# Side-chain replacements in a nanobody against a Bacillales glyoxalase-family protein

The target is a glyoxalase/bleomycin resistance protein/dioxygenase from Bacillales: MPKLCVISIYVSDLELAKQFYCGKLGFEVSREYDANTVSLKHEDIPIVLYQVEQPTRADYPQQAQVVLGLETDNLAGTIAELAAQGIEAIYDSPQPCPPGAYNAFRDPFGNVIELLEFSKKLSGQ

The starting nanobody, numbered sequentially like the target: DVQLVESGGGSVQAGGSLRLSCAASGRIFSIYVMAWFRQAPGKEREFVVAIYWKNGSASYADSVKGRFTISVDNAKDTVYLQMNSLKPEDTAVYYCAALVKDEETGSRTIYWGLGTQVTVSS

A model of the two together, with the target as the first chain:
């Protein structure tokens, strides 16, 4: 079976994407490959920002798509910090998921990112 | 519009306690998260604590865990921050923030209080 090696986020403005993912979300640039491609540091699996012509119109969650999930130990806190940066959560309450809870937000290009908080005892943490 | 009024700030010696309050008022709204942020002179505003309004799930910055406790009074639309074992490093203006959903439009907005000063002397 092939292994997961990279997650690509397609954006319509790479400089705005860097401001969002690095400036607001705290990612660090790993490498700038060319005018359309920047990688971000993220553990063992890099996240790549790739510039395309158009933002996505996929309707979350009604239209099928692959959605990036980021773990937080502090869901309410992460939502509050994002809101202070002008990033609104999609849900007004934590949504249940085994074994924990989640919320979500959009980048400027319509991509949805889920934030997940797992129970410490249940997630093996 | 929603107005947030903080109170309970003041001066204490290190090791002391203070209890901050933040009362929300205004037109019909639903609060889903209440939060406290703080800002010391010459520094950026930093996160202190947040709580989901409905289920009471709270998340604390590492620097205040075990010393600060957030709670809510849904009947009064008020959040409280009990601050124990205060340190000089806790000296800041404390801002209440409310993440609100407008029930008629579904719009989501953050509102900020004007802040209350907390001063902790050595």
């Amino acid at each position: 079976m092939p292994k997961l090696c990279v997650i690509s986020i397609y954006v319509s403005d790479l400089e705005l994407a860097k401001q969002f993912y690095c400036g607001k979300l705290g990612f660090e640039v790993s490498r700038e490959y060319d005018a359309n491609t920047v990688s971000l540091k993220h553990e063992d699996i890099p996240i790549v920002l790739y510039q395309v012509e158009q933002p996505t119109r996929a309707d979350y969650p009604q239209q099928a798509q692959v959605v990036l999930g980021l773990e937080t130990d502090n869901l309410a806190g992460t939502i509050a910090e994002l809101a202070a940066q002008g990033i609104e959560a999609i849900y007004d309450s934590p949504q249940p998921c085994p074994p924990g809870a989640y919320n979500a937000f959009r980048d400027p290009f319509g991509n949805v990112i889920e934030l997940l908080e797992f129970s410490k005892k249940l997630s093996g943490q | 519009d929603v107005q947030l009024v903080e109170s309970g700030g003041g001066s204490v010696q290190a090791g002391g306690s203070l209890r901050l309050s933040c009362a929300a008022s205004g037109r019909i709204f639903s609060i889903y998260v209440m939060a406290w942020f703080r800002q010391a002179p010459g520094k950026e505003r930093e996160f202190v604590v947040a709580i989901y309004w409905k289920n009471g799930s709270a998340s604390y910055a590492d620097s205040v865990k075990g010393r600060f406790t957030i709670s809510v009074d849904n009947a009064k639309d008020t959040v409280y921050l009990q601050m124990n074992s205060l340190k000089p490093e806790d000296t800041a203006v404390y801002y209440c923030a409310a993440l609100v959903k407008d029930e008629e439009t579904g719009s989501r907005t953050i509102y900020w209080g004007l802040g209350t000063q907390v001063t902790v002397s050595s």

All structures and binding outcomes here are predictions, with no experimental measurements behind them.

1. V33W+Y52L+K101H scores far below the starting design. In the starting nanobody, V33 in CDR1 grazes target A76 and A80, Y52 in CDR2 lies against target L75, A76, S93 and P94, and K101 in CDR3 forms a salt bridge with target D92. The variant cannot be placed reliably on the target. Added bulk at 33, a lost ring at 52 and a mostly neutral histidine at 101 could each contribute.

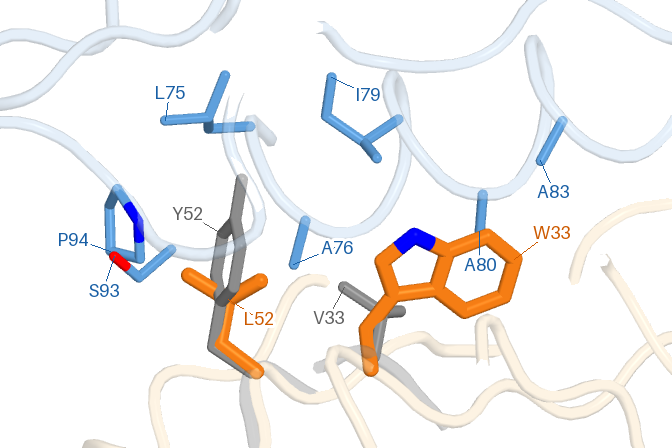
Y52L and V33W, laid onto the earlier design's pose near target A76, A80 and P94, with old side chains gray, new ones orange and target residues blue. These views use one predicted model apiece and draw its polar contacts as dashes; the discussion ignores those that don't recur across predictions.

2. V33Y+R108K+I110W is predicted to diminish binding greatly relative to the start. The original R108 in CDR3 rests on target E88, I90 and Y91 and hydrogen-bonds to the backbone of A89 and I90, while binder I110 meets A83 on the target helix. No dependable pose emerges. Lysine may not reproduce arginine's hydrogen bonds, and either new ring may crowd the helix, but these effects cannot be separated.

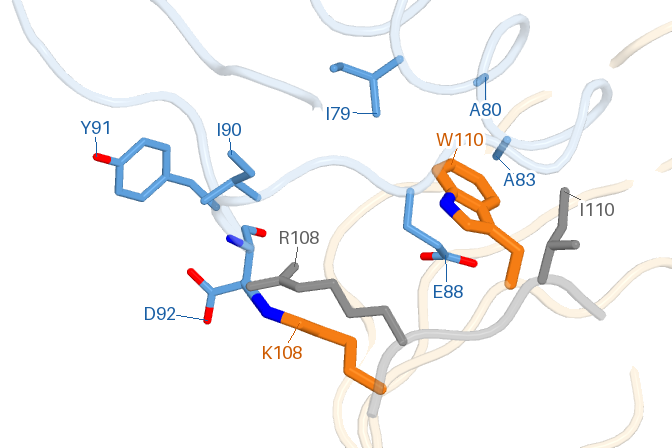
R108K and I110W beside target A83, E88, I90 and Y91.

3. With K101I alone, predicted affinity is far lower than at the start. Lysine both touches target D92 and pairs with its negative charge, whereas isoleucine offers a carboxylate neither charge nor hydrogen bonds. The binding geometry becomes uncertain, suggesting that the salt bridge helps to anchor the nanobody.

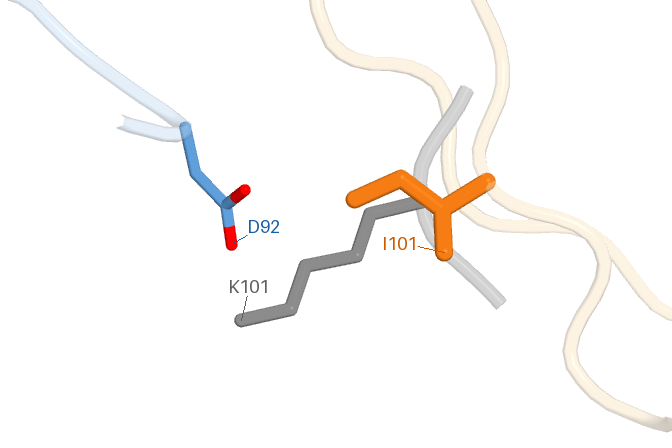
K101I next to target D92.

4. Y52I+S57R+T109K scores below the starting design. Binder S57 in CDR2 and T109 in CDR3 only brush target A76 and E88, respectively, whereas Y52 covers a patch spanning helix and loop. Losing that broad ring is a plausible cause, although the added positive charges may also matter, and the variant's pose is too uncertain to decide.

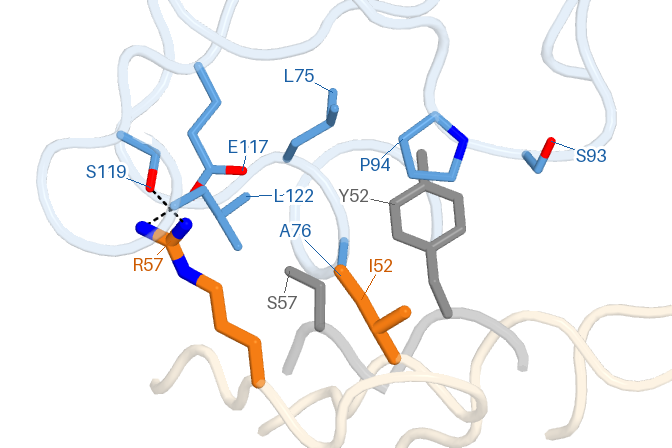
Y52I and S57R with target residues including A76, S93, P94 and E117.

5. L99V is predicted to diminish binding sharply compared with the start. L99 in CDR3 reaches I79 and A83, a nonpolar patch on the target helix. Valine is also hydrophobic, but it is shorter and branches closer to the backbone. It yields no trustworthy complex, so reach and shape appear to matter here as well as hydrophobicity.

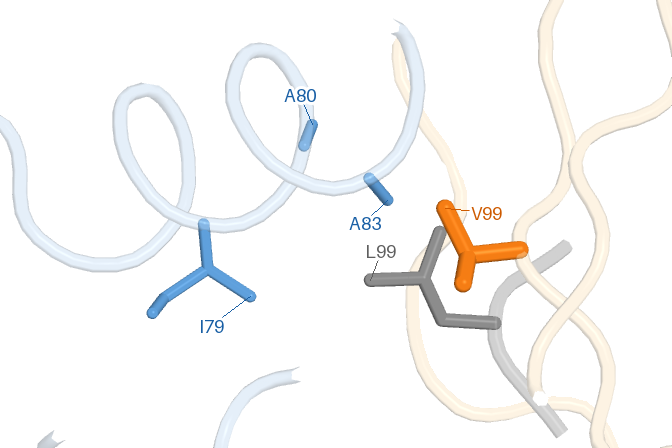
L99V facing target I79, A80 and A83.

6. Predicted affinity is lower for N55S than for the starting design. N55 in CDR2 makes only glancing contact with target P94, yet the serine variant has no well-defined position on the target. So small a contact does not explain the result.

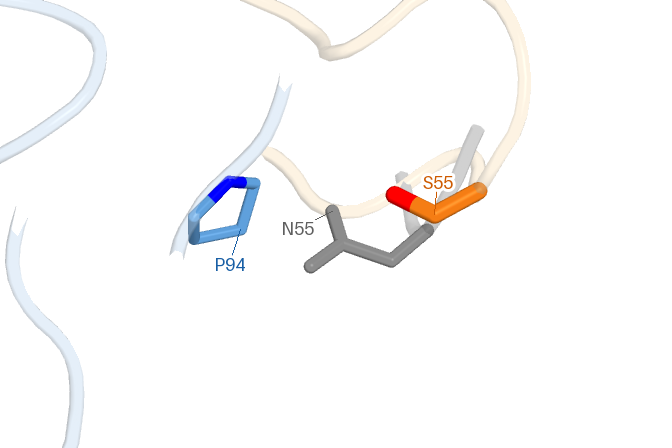
N55S near target P94.

7. K101R+T109S scores above the start and becomes the best design so far. R101 preserves the contact and salt bridge with target D92, and S109 skims target E88 much as threonine does. Binder R108 also gains a salt bridge to D92. Arginine's broad, charged tip may suit this acidic site better than lysine's amine, although this variant alone cannot divide the credit between the replacements.

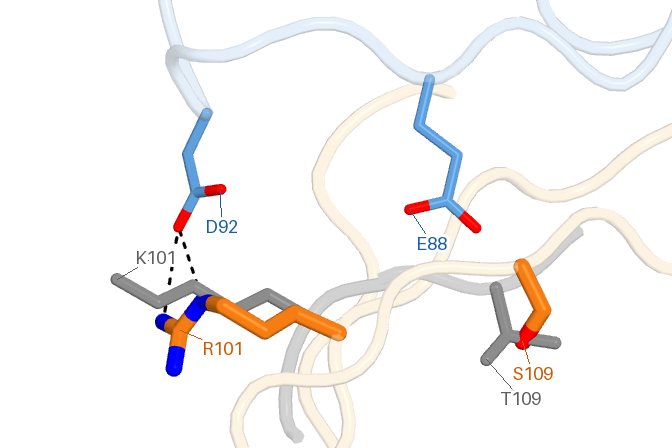
K101R and T109S with target E88 and D92.

8. Y32D+A50V+R101K scores far below the best design so far. Before the change, Y32 in CDR1 leans on target D92, and A50 in CDR2 sits against target A76. Afterwards the complex is poorly defined. Aspartate could repel D92, valine could be too large beside the helix, and the return to lysine undoes part of variant 7.

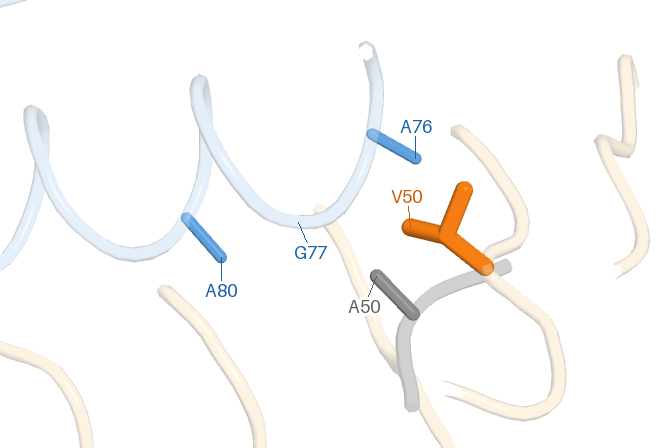
A50V beside target A76, G77 and A80.

9. L99W gives a far lower predicted affinity than the best design so far. Leucine nestles against target I79, A80 and A83, whereas the tryptophan variant finds no convincing fit. Since the smaller valine also fares badly, the likely requirement is a side chain of about leucine's size and shape.

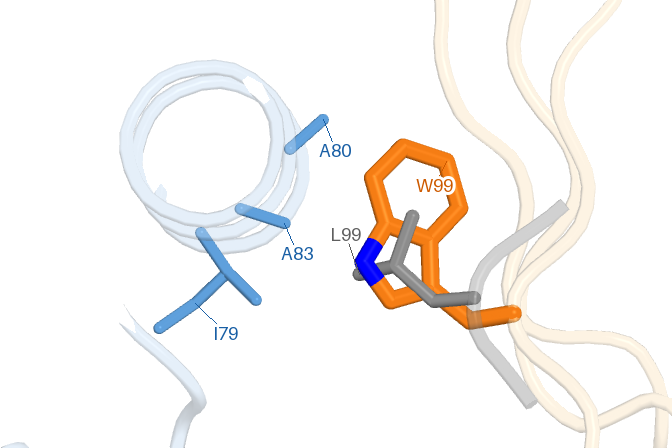
L99W facing target I79, A80 and A83.

10. Y32G+S59L+S109E is predicted to diminish binding greatly. Glycine removes the ring that meets target D92, leucine removes the CDR2 hydroxyl that hydrogen-bonds to target N74, and glutamate brings a negative charge near target E88. Any of these could be costly, and the new contacts cannot be modelled with confidence.

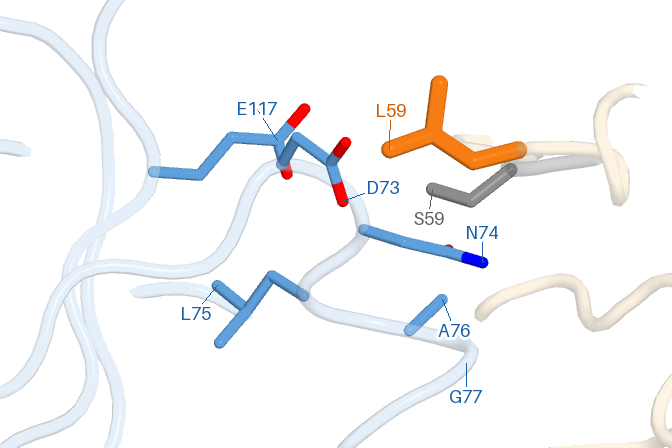
S59L near target D73, N74, A76 and G77.

11. S57E is predicted to boost binding and is carried forward with R101 and S109. In the preceding design, S57 has no persistent target contact, and the longer glutamate only just reaches target P94. No new salt bridge or hydrogen bond appears, so the contacts leave the gain unexplained.

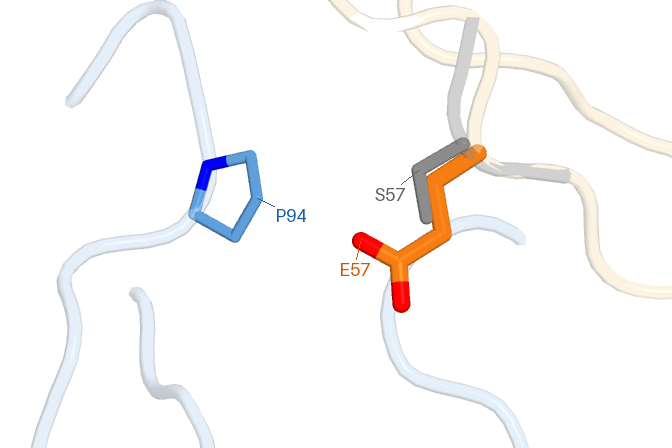
S57E near target P94.

12. For Y52F+S59P, predicted affinity is far lower than for the best design so far. Y52 lies on target A76, S93 and P94, and phenylalanine retains its ring without the hydroxyl. Proline at 59 gives up serine's hydrogen bond to target N74 and constrains the binder's backbone. With no reliable pose, the loss cannot be assigned to either replacement.

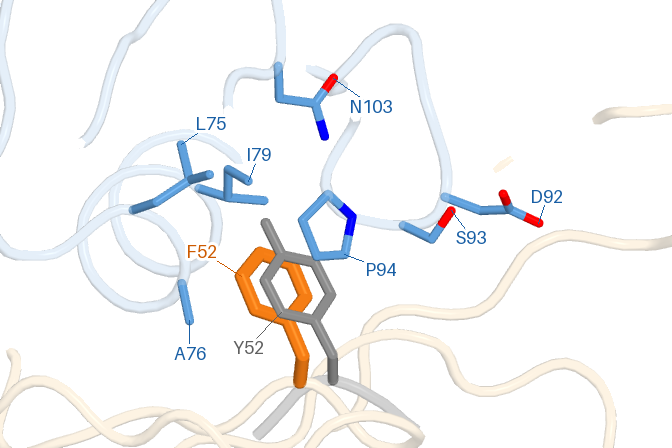
Y52F among target A76, S93, P94 and their neighbours.

13. A50S+L99R+R101Q scores far below the best design so far. Serine adds polarity where A50 touches target A76, arginine puts a charge where L99 meets nonpolar target I79 and A83, and glutamine cannot maintain the salt bridge to target D92. The placement is uncertain, but each replacement seems to match its partner's chemistry less well.

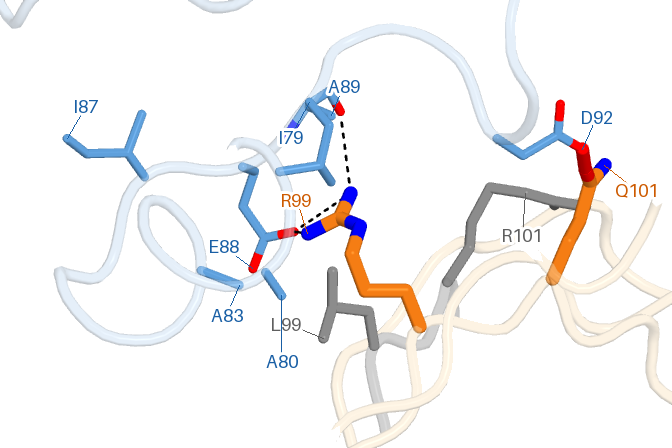
L99R and R101Q with target I79, A83, E88 and D92.

14. With V33L, predicted affinity is higher, and the replacement joins the best design so far. V33 has no lasting target contact at this stage, while leucine lightly touches target A76, I79 and A80. Its extra length may fill a little space beside this nonpolar helix face. Binder S59 loses its contact and hydrogen bond with target N74, so that interaction appears dispensable here.

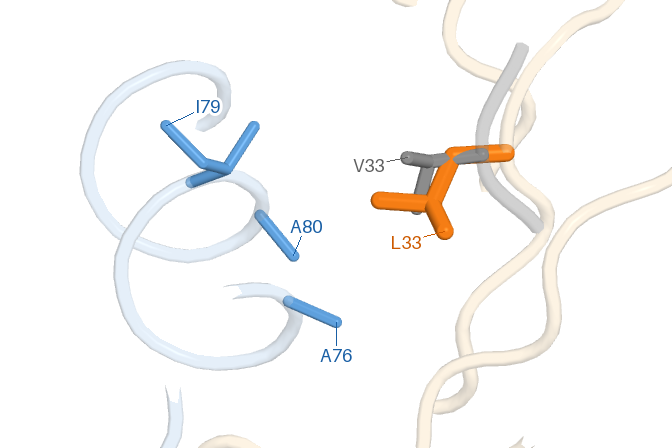
V33L facing target A76, I79 and A80.

15. A50F+L99I+R101K is predicted to diminish binding severely. Phenylalanine introduces a large ring where alanine adjoins target A76, isoleucine shifts the branch point of the side chain touching target A83, and lysine replaces arginine opposite target D92. No credible arrangement results. A poorer fit against the helix would agree with earlier variants, but no single replacement is isolated.

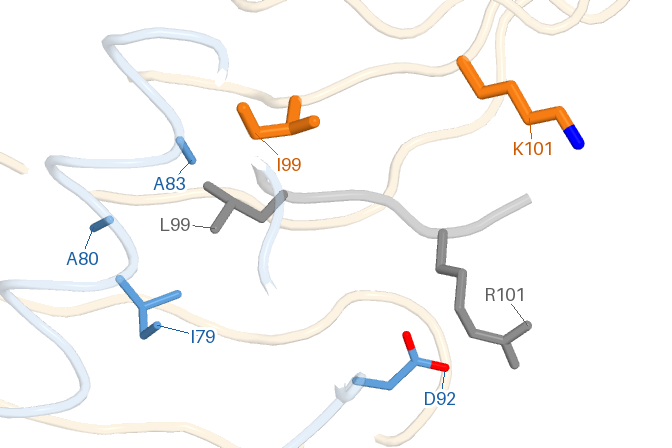
L99I and R101K with target I79, A80, A83 and D92.

16. L33Y scores far below the best design so far. Leucine's light contact with target A76, I79 and A80 gives way to an unresolved binding mode. The space seems to accept valine and favor leucine while excluding a large aromatic ring, a reading consistent with the tryptophan and tyrosine in variants 1 and 2.

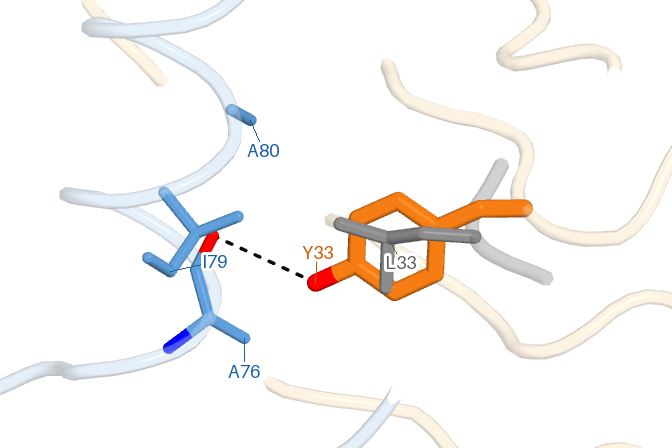
L33Y facing target A76, I79 and A80.

17. Predicted affinity is higher with I28T+M34V+V100T, and all three replacements are retained. Binder positions 28 and 34 in CDR1 and 100 in CDR3 make no sustained contact with the target before or after. The contacts therefore offer no explanation, though an indirect effect on loop shape is possible.

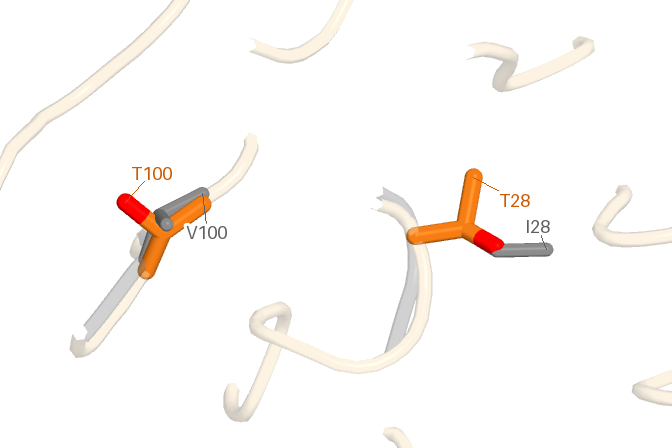
I28T and V100T, with no target residue close enough to be drawn.

18. Y32L+Y52T+R108K scores far below the best design so far. L32 still meets target D92, while T52 keeps target P94 and trades A76 for S93. K108 forms salt bridges with target E88 and D92 and retains the hydrogen bond to the A89 backbone, but loses the one to I90. Elsewhere, binder L33 settles against target A76, framework F47 shifts from target A80 to N74, and L99 leaves target A83. The new charge pairs apparently cannot offset the disturbed helix and backbone contacts, although no replacement can be singled out.

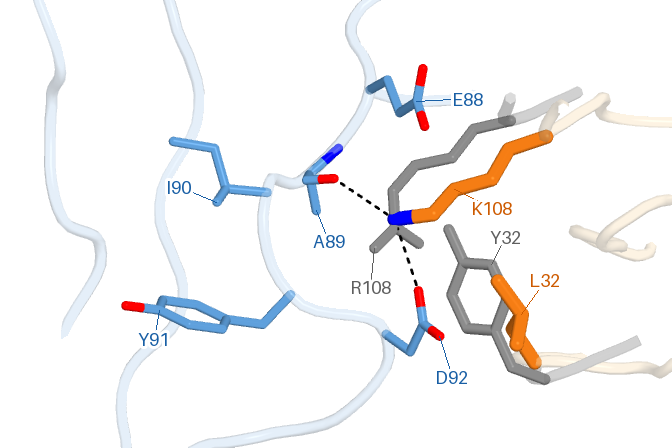
R108K and Y32L along target E88, A89, I90, Y91 and D92.

The best design overall is variant 17, which carries I28T+V33L+M34V+S57E+V100T+K101R+T109S. It scores far above the start and has a confidently predicted interface.

Its sequence is: DVQLVESGGGSVQAGGSLRLSCAASGRTFSIYLVAWFRQAPGKEREFVVAIYWKNGEASYADSVKGRFTISVDNAKDTVYLQMNSLKPEDTAVYYCAALTRDEETGSRSIYWGLGTQVTVSS

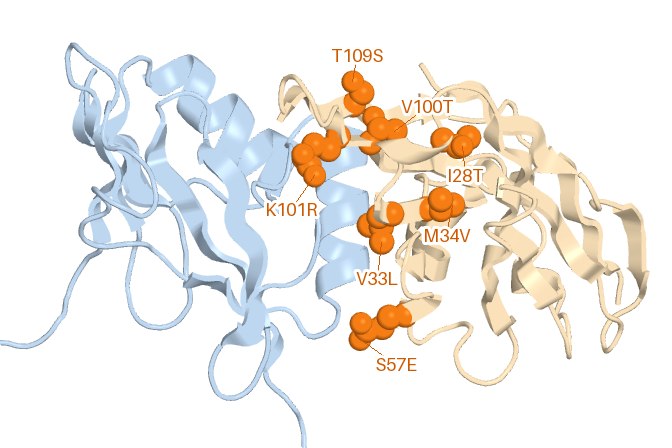
The whole final complex, with the target pale blue, the binder pale orange and side chains that differ from the start as orange spheres.

Against this target, the predictions favor a closely fitted, largely nonpolar surface along the helix from A76 to A84. The binder's framework aromatics F37, F47 and W112, which no variant alters, together cover target G77, A80, E81 and A84, while the backbone of Y60 hydrogen-bonds to target N74. A small A50 meets target A76, L99 and I110 meet target A83, and the Y52 ring spans target A76 and P94. Single replacements support leucine at both 33 and 99, whereas the preferences at 50, 52 and 110 rest on combined changes.

Along the target loop from E88 to D92, the predictions favor long, positively charged side chains. Binder R101 pairs with target D92, with Y32 alongside, and R108 hydrogen-bonds to the backbone of target A89 and I90. Binder E57 and the combination of T28, V34 and T100 are also favored, for reasons the contacts do not reveal.

The changes most clearly disfavored are large aromatics at binder positions 33 and 99, a shorter side chain at 99, and loss of the positive charge at 101. Serine at 55 also lowers predicted affinity, as does every tested combination that replaces Y32, A50, Y52, S59 or R108.